# Substitutions in a nanobody against bacterial glutaredoxin

A proline in the Cys-Pro-Tyr-Cys motif marks the site on our target, a bacterial glutaredoxin. Glutaredoxins use this motif for thiol-disulfide exchange. Every structure and binding outcome here comes from a computer prediction, and none has been measured.

Target sequence: MKKFTIYTTNVCPYCVRAKALFDRKGFAYDELNAEDAKIREEMLAKSGGMRTVPQIFLGHIHIGGCDELYALEKDGKLDGMVEG

Starting nanobody: DVQLVESGGGLVQAGGSLRLSCAASGFTFSDYIMYWGRQAPGKGREWVSGIMADPPSTAYASSVKGRFTISRDNAKNTLYLQMNNLKPEDTALYYCAKDKNPSGSGPLNGAEFYWGQGTQVTVSS

Residues are numbered sequentially along each chain, without an antibody numbering scheme. At the start, target Pro13 is surrounded by the binder's Ile33 and Tyr35 from CDR1 and Met52, Ser57 and Ala59 from CDR2. Framework Trp47 rests on target Val11, and CDR3 reaches target Thr9 and Arg51 through Leu108.

All substitutions are in the binder. Each mutant is made from, and compared with, the best design so far, called the parent.

## G50A, P55T, S57T and L108I

Gly50 grazes target Val11 and Pro13, Pro55 meets Arg17, Ser57 hydrogen-bonds to the Pro13 backbone, and Leu108 lies against Thr9 and Arg51. What happens when all four change?

Result: Predicted binding is much weaker, and the parent stays. Ile108 gains a backbone hydrogen bond with target Arg51, but the Ser57 bond disappears, Thr55 leaves Arg17, and Tyr35 loses its packing against Pro13. These losses may outweigh the gain.

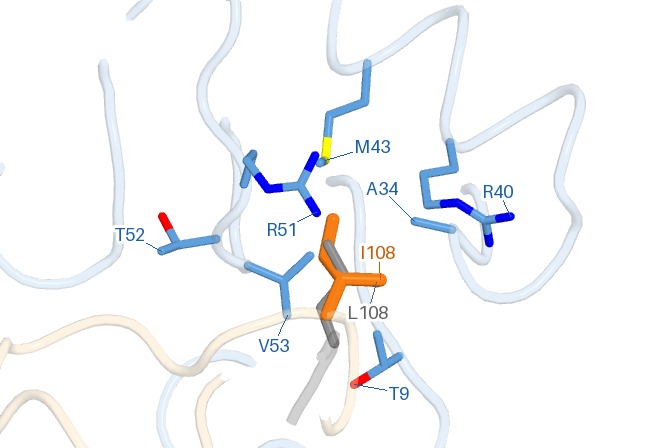
L108I is shown with the old side chain gray, the new one orange, and target residues including Arg40, Met43 and Arg51 blue. Throughout, dashed lines are the polar contacts of just the one model drawn; the text counts only contacts that most of the models share.

## G106M

Gly106 in CDR3 only brushes target Val53. What does a long, flexible side chain do here?

Result: Predicted affinity increases, and this mutant becomes the parent. Met106 nestles against target Cys12 and forms a backbone hydrogen bond with Val53, while Leu108 gains one with Arg51. Methionine probably helps seat the loop where the two backbones can pair.

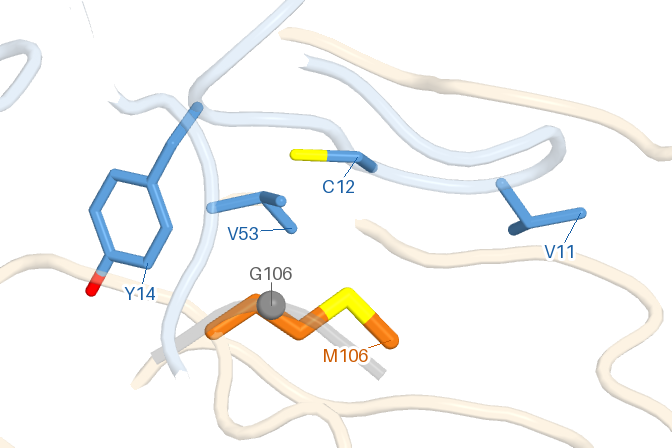
G106M is shown beside target Cys12 and Val53.

## M52L, S57Y, P102L and S105G

Met52 covers target Pro13, Tyr14 and Arg17, while Ser57 now just skims that helix. Pro102 has no steady contact, and Ser105 hydrogen-bonds to target Thr52. How does replacing them affect the interface?

Result: Predicted binding is stronger, so all four substitutions carry forward. Tyr57 lies along target Val16, Arg17 and Ala20, Leu52 keeps methionine's partners, and Leu102 stays off the target. The ring's broad surface may compensate for the lost Thr52 bond and looser packing by binder Tyr35 and Pro55, though its effect is not isolated.

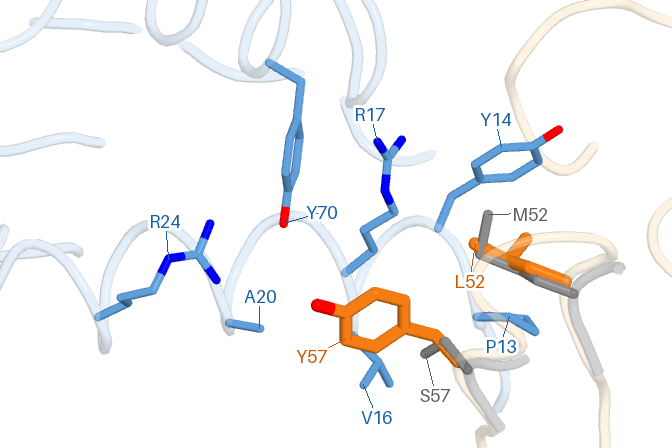
S57Y and M52L appear with target Pro13, Tyr14, Val16, Arg17 and Ala20.

## G50T, G104F, G105I and M106F

Three glycines touch the target lightly: Gly50 at Val11 and Pro13, Gly104 at Tyr14 and Asp67, and Gly105 at Tyr14, Thr52 and Val53. Met106 sits on target Cys12. What follows from enlarging all four?

Result: Predicted affinity decreases sharply, and the parent is kept. The mutant cannot be placed reliably on the target. Crowding or lost glycine flexibility is plausible, but there are no contacts to check.

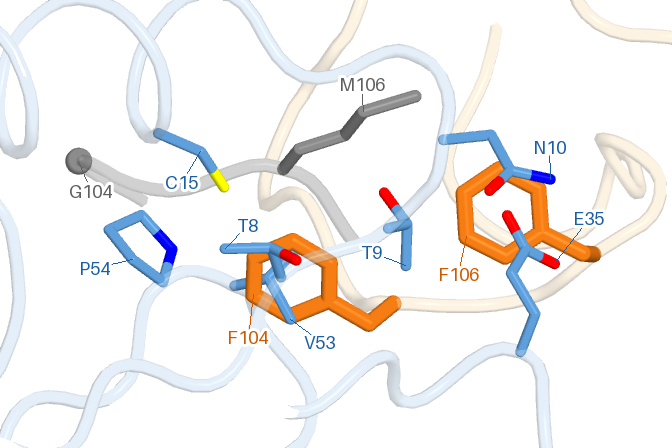
M106F and G104F are laid onto the parent's pose near target Thr9, Cys15 and Val53.

## Y35M, G104Y and L108Y

Tyr35 grazes target Pro13, Gly104 skims Tyr14 and Asp67, and Leu108 leans on Arg40, Arg51 and Val53. What comes of removing one tyrosine and adding two?

Result: Predicted binding is about the same, so the parent stays. Met35 meets target Pro13, Tyr104 makes only light contact, and Tyr108 lies against Arg40, Met43 and Arg51 with its backbone bond intact. Position 108 seems to have room for a ring.

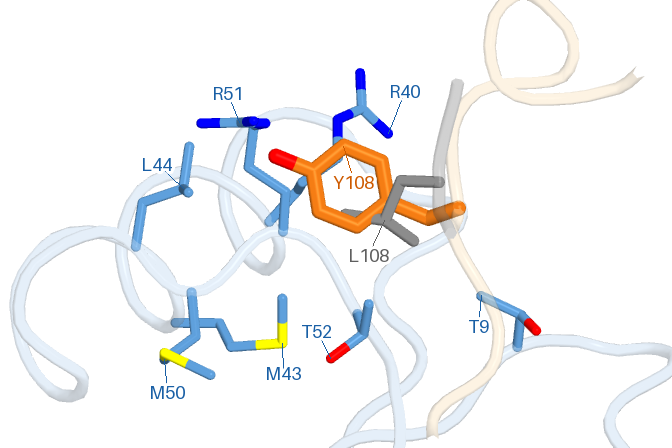
L108Y is shown among target Arg40, Met43 and Arg51.

## P55G, Y57V and M106F

Pro55 brushes target Arg17, Tyr57 spans Val16, Arg17 and Ala20, and Met106 contacts Cys12 and Val53. How do smaller CDR2 residues and a ring at 106 fare?

Result: Predicted binding is weaker, and nothing carries forward. Gly55 loses contact, and Val57 reaches target Pro13 but no longer Ala20. Phe106 keeps the backbone bond and meets Thr9, Cys12 and Val53. Shorter reach along the helix may contribute.

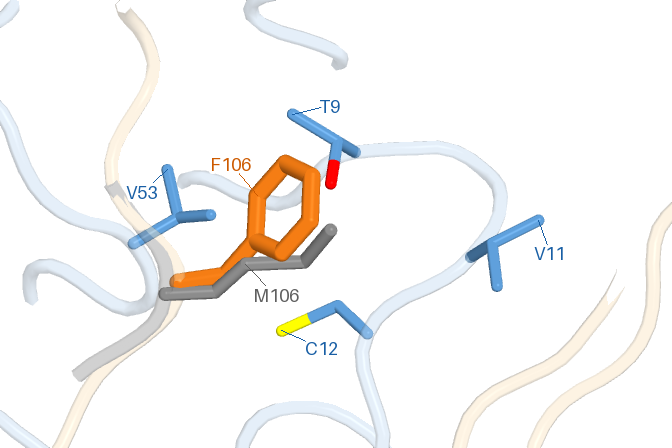
M106F appears beside target Thr9, Cys12 and Val53.

## I51P, A59K and G105K

Ile51 skims target Pro13, Ala59 fits against Val11, Cys12 and Pro13, and Gly105 grazes Tyr14, Thr52 and Val53. What do a proline and two lysines bring?

Result: A large decrease in predicted affinity leaves the parent in place. No dependable complex emerges. Lysine may be too long for the space at 59, or proline may distort the strand entering CDR2.

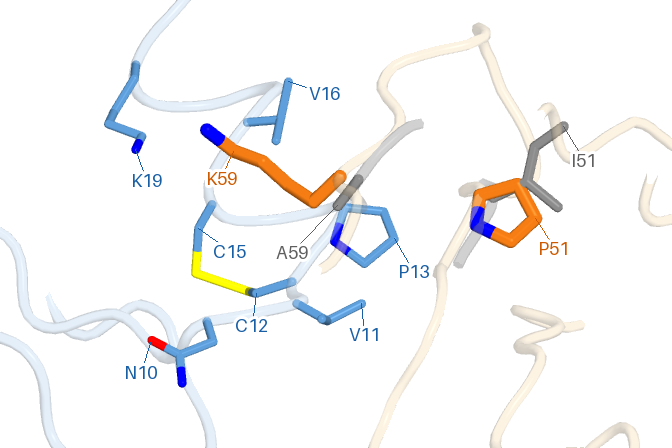
A59K and I51P are overlaid on the parent's pose near target Val11, Cys12 and Pro13.

## P55G, Y57I, G105S and M106F

Pro55 and Tyr57 face the target helix around Arg17, Gly105 brushes Thr52, and Met106 rests on Cys12. What if P55G and M106F come with isoleucine at 57 and serine at 105?

Result: Predicted binding is far weaker, and the parent remains. Ile57 covers target Pro13, Val16 and Arg17, and Ser105 meets Thr52. Phe106 keeps its bond to Val53 but leaves Cys12, and Gly55 loses contact. Either loss could matter.

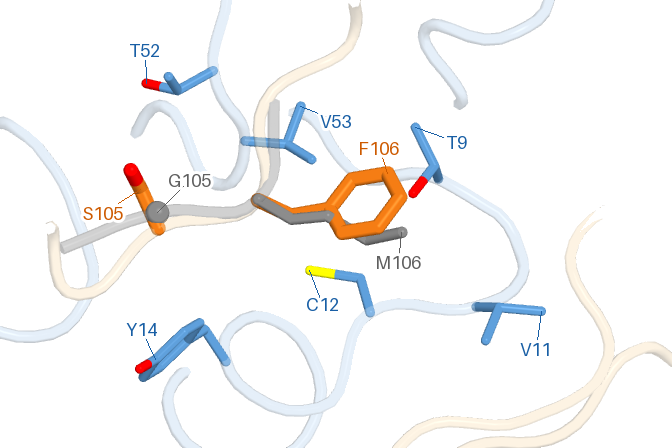
M106F and G105S are shown with target Cys12, Thr52 and Val53.

## L52M, Y57I, G105S and M106H

Leu52 covers target Pro13, Tyr14 and Arg17, Tyr57 reaches Ala20, Gly105 skims Thr52, and Met106 touches Cys12. How do Y57I and G105S behave in this different company?

Result: Predicted affinity is essentially unchanged, and the parent is retained. Met52 keeps leucine's partners, His106 packs and bonds with target Val53, and binder Pro55 settles against Arg17. Since Y57I and G105S are tolerated here, P55G or M106F is the likelier cause of the previous mutant's drop.

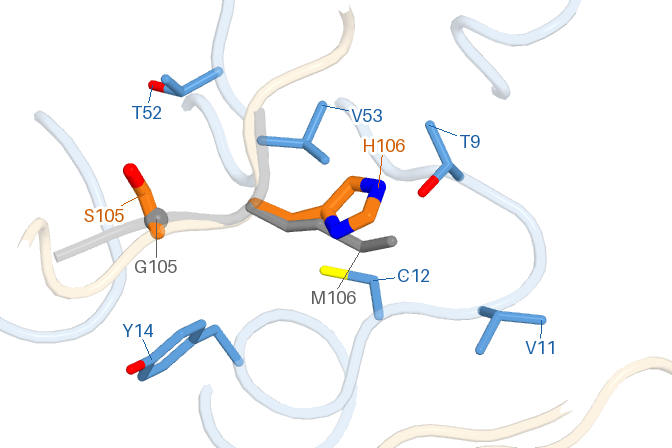
M106H and G105S appear with target Cys12, Thr52 and Val53.

## Y57K, S103L, G104I and P107H

Tyr57 lies across target Val16, Arg17 and Ala20. Ser103 grazes target Thr52, Gly104 Tyr14 and Asp67, and Pro107 Arg51 and Thr52. What is the effect of a charge at 57 and a bulkier CDR3?

Result: Predicted binding becomes much weaker, so the parent stays. Without a trustworthy pose, the cause is uncertain. Repulsion between Lys57 and target Arg17 is one possibility.

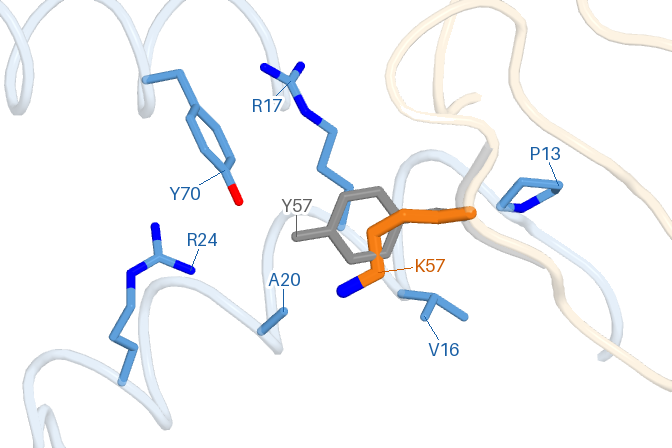
Y57K is laid onto the parent's pose beside target Val16, Arg17 and Ala20.

## I33L, L52M, G105S and M106G

Ile33 and Leu52 both touch target Pro13 and Tyr14, Gly105 brushes Thr52, and Met106 holds Cys12 and Val53. What happens when I33L accompanies three returns to starting residues?

Result: Predicted affinity decreases, and the mutant is set aside. Leu33 and Met52 preserve the existing contacts, but Gly106 lets go of the target, and binder Leu108 loses its backbone bond to Arg51. This mirrors G106M, suggesting that the side chain at 106 supports both backbone bonds.

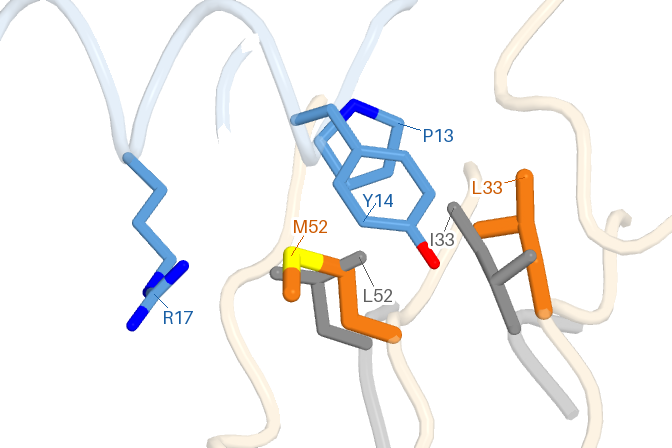
L52M and I33L are shown against target Pro13, Tyr14 and Arg17.

## G50M, Y57D and M106F

Gly50 skims target Val11 and Pro13, Tyr57 covers Val16, Arg17 and Ala20, and Met106 sits on Cys12. How does an acid near Arg17 fare alongside two larger residues?

Result: Much weaker predicted binding means the parent is kept. The model finds no reliable arrangement to explain it. Met50 may crowd the interface, and aspartate probably replaces tyrosine's broad packing surface poorly.

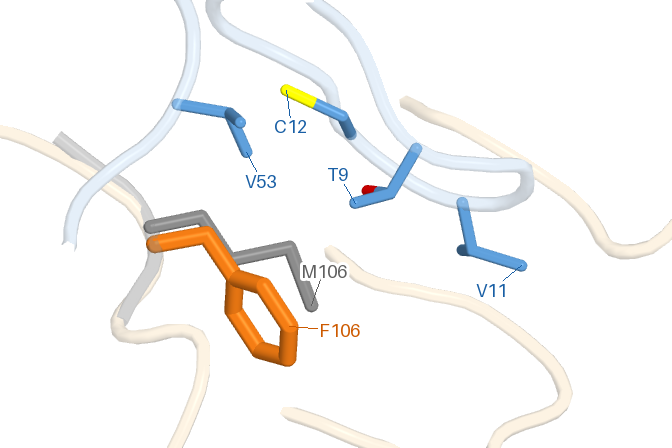
M106F is drawn with target Thr9, Val11, Cys12 and Val53.

## I33A, P107A and G110Q

Ile33 presses against target Pro13 and Tyr14, Pro107 grazes Arg51 and Thr52, and Gly110 has no lasting contact. What do two alanines and a glutamine change?

Result: Predicted affinity increases, making this the new parent. Ala33 keeps only target Tyr14, while binder Tyr35 regains its packing against Pro13. Ala107 still touches lightly, and Gln110 stays clear. A smaller residue at 33 may let Tyr35 settle, but the contacts do not clearly explain the gain.

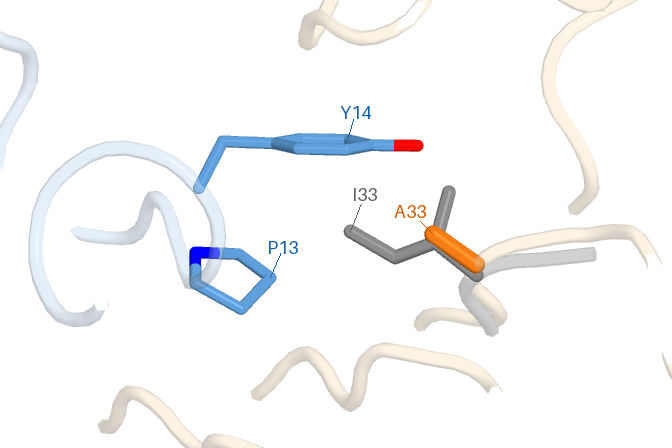
I33A appears beside target Pro13 and Tyr14.

## I51Y, A59W, S103H and G104Y

Ala59 fits against target Val11, Cys12 and Pro13. Ile51 brushes target Pro13, Ser103 Thr52, and Gly104 Tyr14, Cys66 and Asp67. What do aromatic rings do at these positions?

Result: Predicted affinity decreases steeply, and the parent stands. The mutant's placement is too uncertain to read contacts from. As with lysine earlier, a large residue at 59 may not fit.

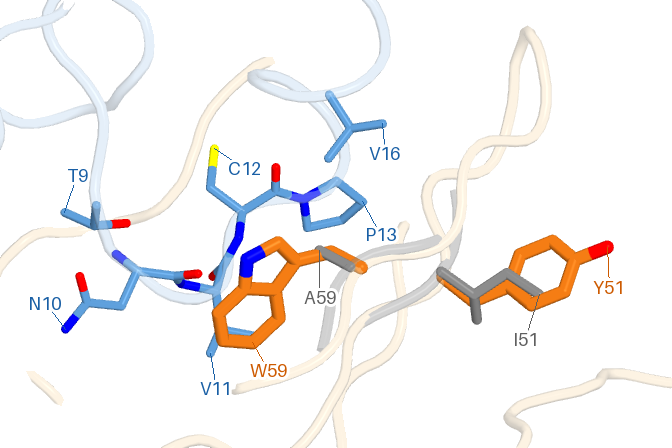
A59W and I51Y are overlaid on the parent's pose near target Val11, Cys12 and Pro13.

## Y57L, G105S, M106F and A107P

Tyr57 spans target Val16, Arg17 and Ala20, Gly105 and Ala107 skim Thr52, and Met106 contacts Cys12 and Val53. How does leucine at 57 fare with this altered CDR3?

Result: Predicted binding is weaker, and the parent is unchanged. Phe106 keeps target Cys12 and the Val53 bond, and Ser105 meets Thr52, but Leu57 holds only Arg17. Reduced coverage of the helix is a plausible cause.

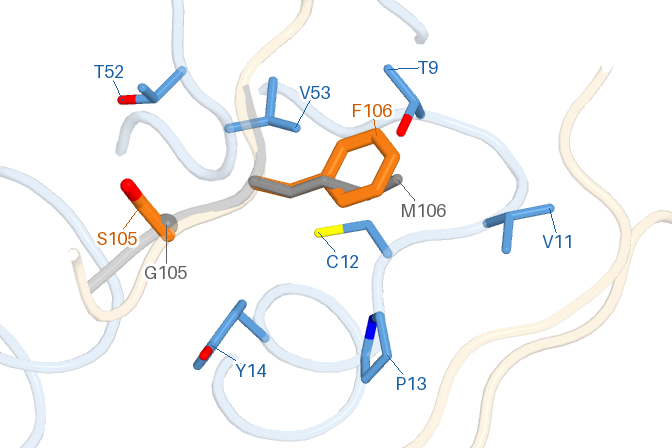
M106F and G105S are drawn near target Cys12, Thr52 and Val53.

## G50A

Gly50 lies just within reach of target Val11 and Pro13. What does one added methyl group do?

Result: Predicted affinity holds about level, so glycine stays. Ala50 rests on target Pro13, and binder Met106 gains contact with Val11. A methyl appears to fit, which suggests that the first mutant's drop involves its other substitutions, although the parent differs.

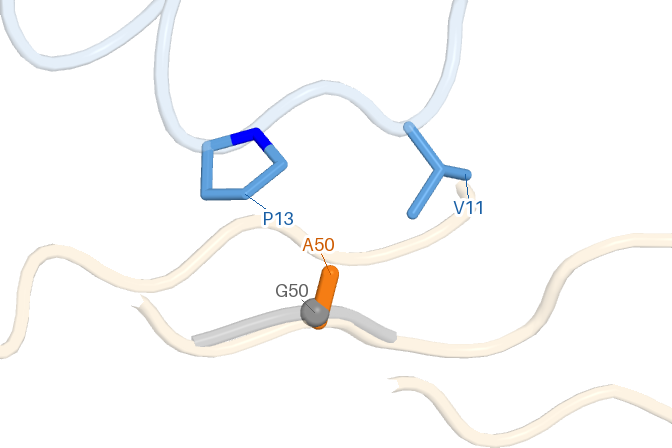
G50A is shown with target Val11 and Pro13.

## Y35Q, L52R, P55E and G104E

Tyr35 touches target Pro13, and Leu52 covers Pro13, Tyr14 and Arg17. Pro55 grazes target Arg17, and Gly104 skims Tyr14, Cys66 and Asp67. How does the site respond to polar and charged replacements?

Result: Predicted binding is far weaker, and none is adopted. No convincing pose is found. Judging from the parent, Arg52 would approach target Arg17 and Glu104 target Asp67, so like charges may repel.

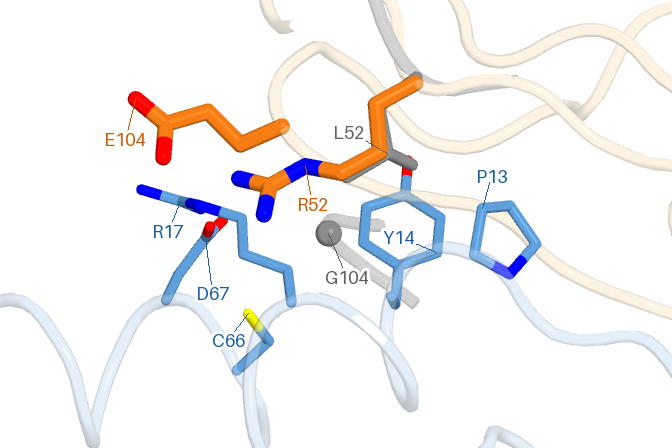
L52R and G104E are laid onto the parent's pose near target Tyr14, Arg17 and Asp67.

## T58E

Thr58 makes glancing contact with target Pro13 and Val16. Does a negative charge here make a difference?

Result: There is no clear change in predicted binding, and the parent is kept. Glu58 brushes the same residues, so its side chain probably contributes little to the interface.

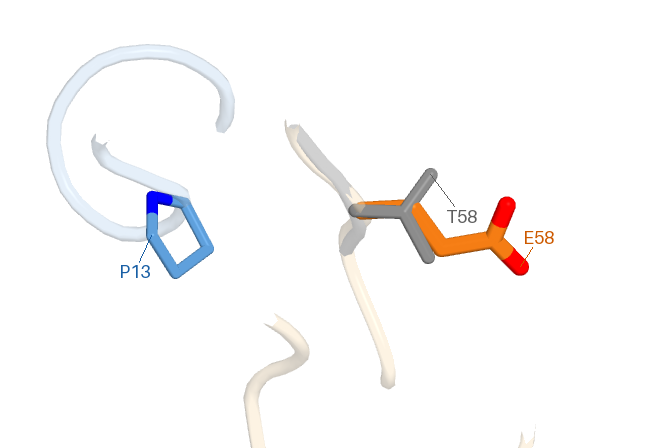
T58E appears beside target Pro13.

## The best design

The best design carries I33A, M52L, S57Y, P102L, S105G, G106M, P107A and G110Q. Its predicted binding is much stronger than the starting nanobody's, and its interface is modelled with confidence.

Final sequence: DVQLVESGGGLVQAGGSLRLSCAASGFTFSDYAMYWGRQAPGKGREWVSGILADPPYTAYASSVKGRFTISRDNAKNTLYLQMNNLKPEDTALYYCAKDKNLSGGMALNQAEFYWGQGTQVTVSS

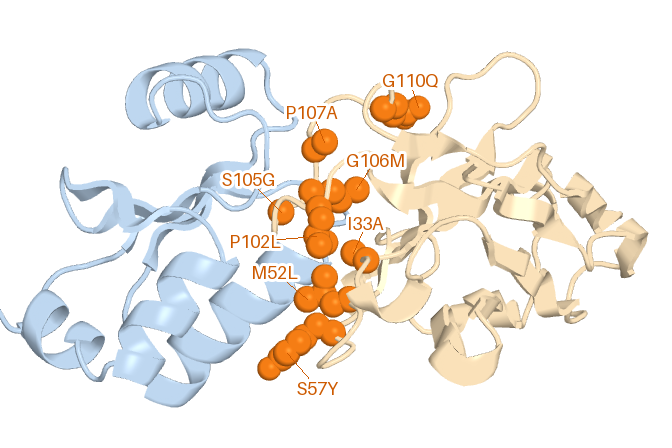
The whole final complex shows the target in pale blue, the binder in pale orange, and side chains that differ from the start as orange spheres.

## What this target wants from a binder

The predictions favor a largely nonpolar cradle around target Val11 through Tyr14, built from binder Ala33, Tyr35, Trp47, Leu52 and Ala59. Methionine also appears acceptable at 35 and 52. Tyrosine at 57 extends the interface over target Val16, Arg17 and Ala20, though isoleucine is tolerated in one combination.

In CDR3, they favor backbone hydrogen bonds from binder 106 to target Val53 and from binder 108 to target Arg51. Methionine at 106 is the only gain traced to a single substitution, and histidine there is tolerated in combination. Position 108 suits leucine or tyrosine against target Arg40, Met43 and Arg51.

The predictions disfavor glycine at 106. Predicted binding is also weaker in every mutant with phenylalanine at 106, a replacement for Pro55, a large residue at 59, anything bigger than alanine at 50, or a charge at 52 or 57. Those substitutions always come with others, so treat each as a suspected liability.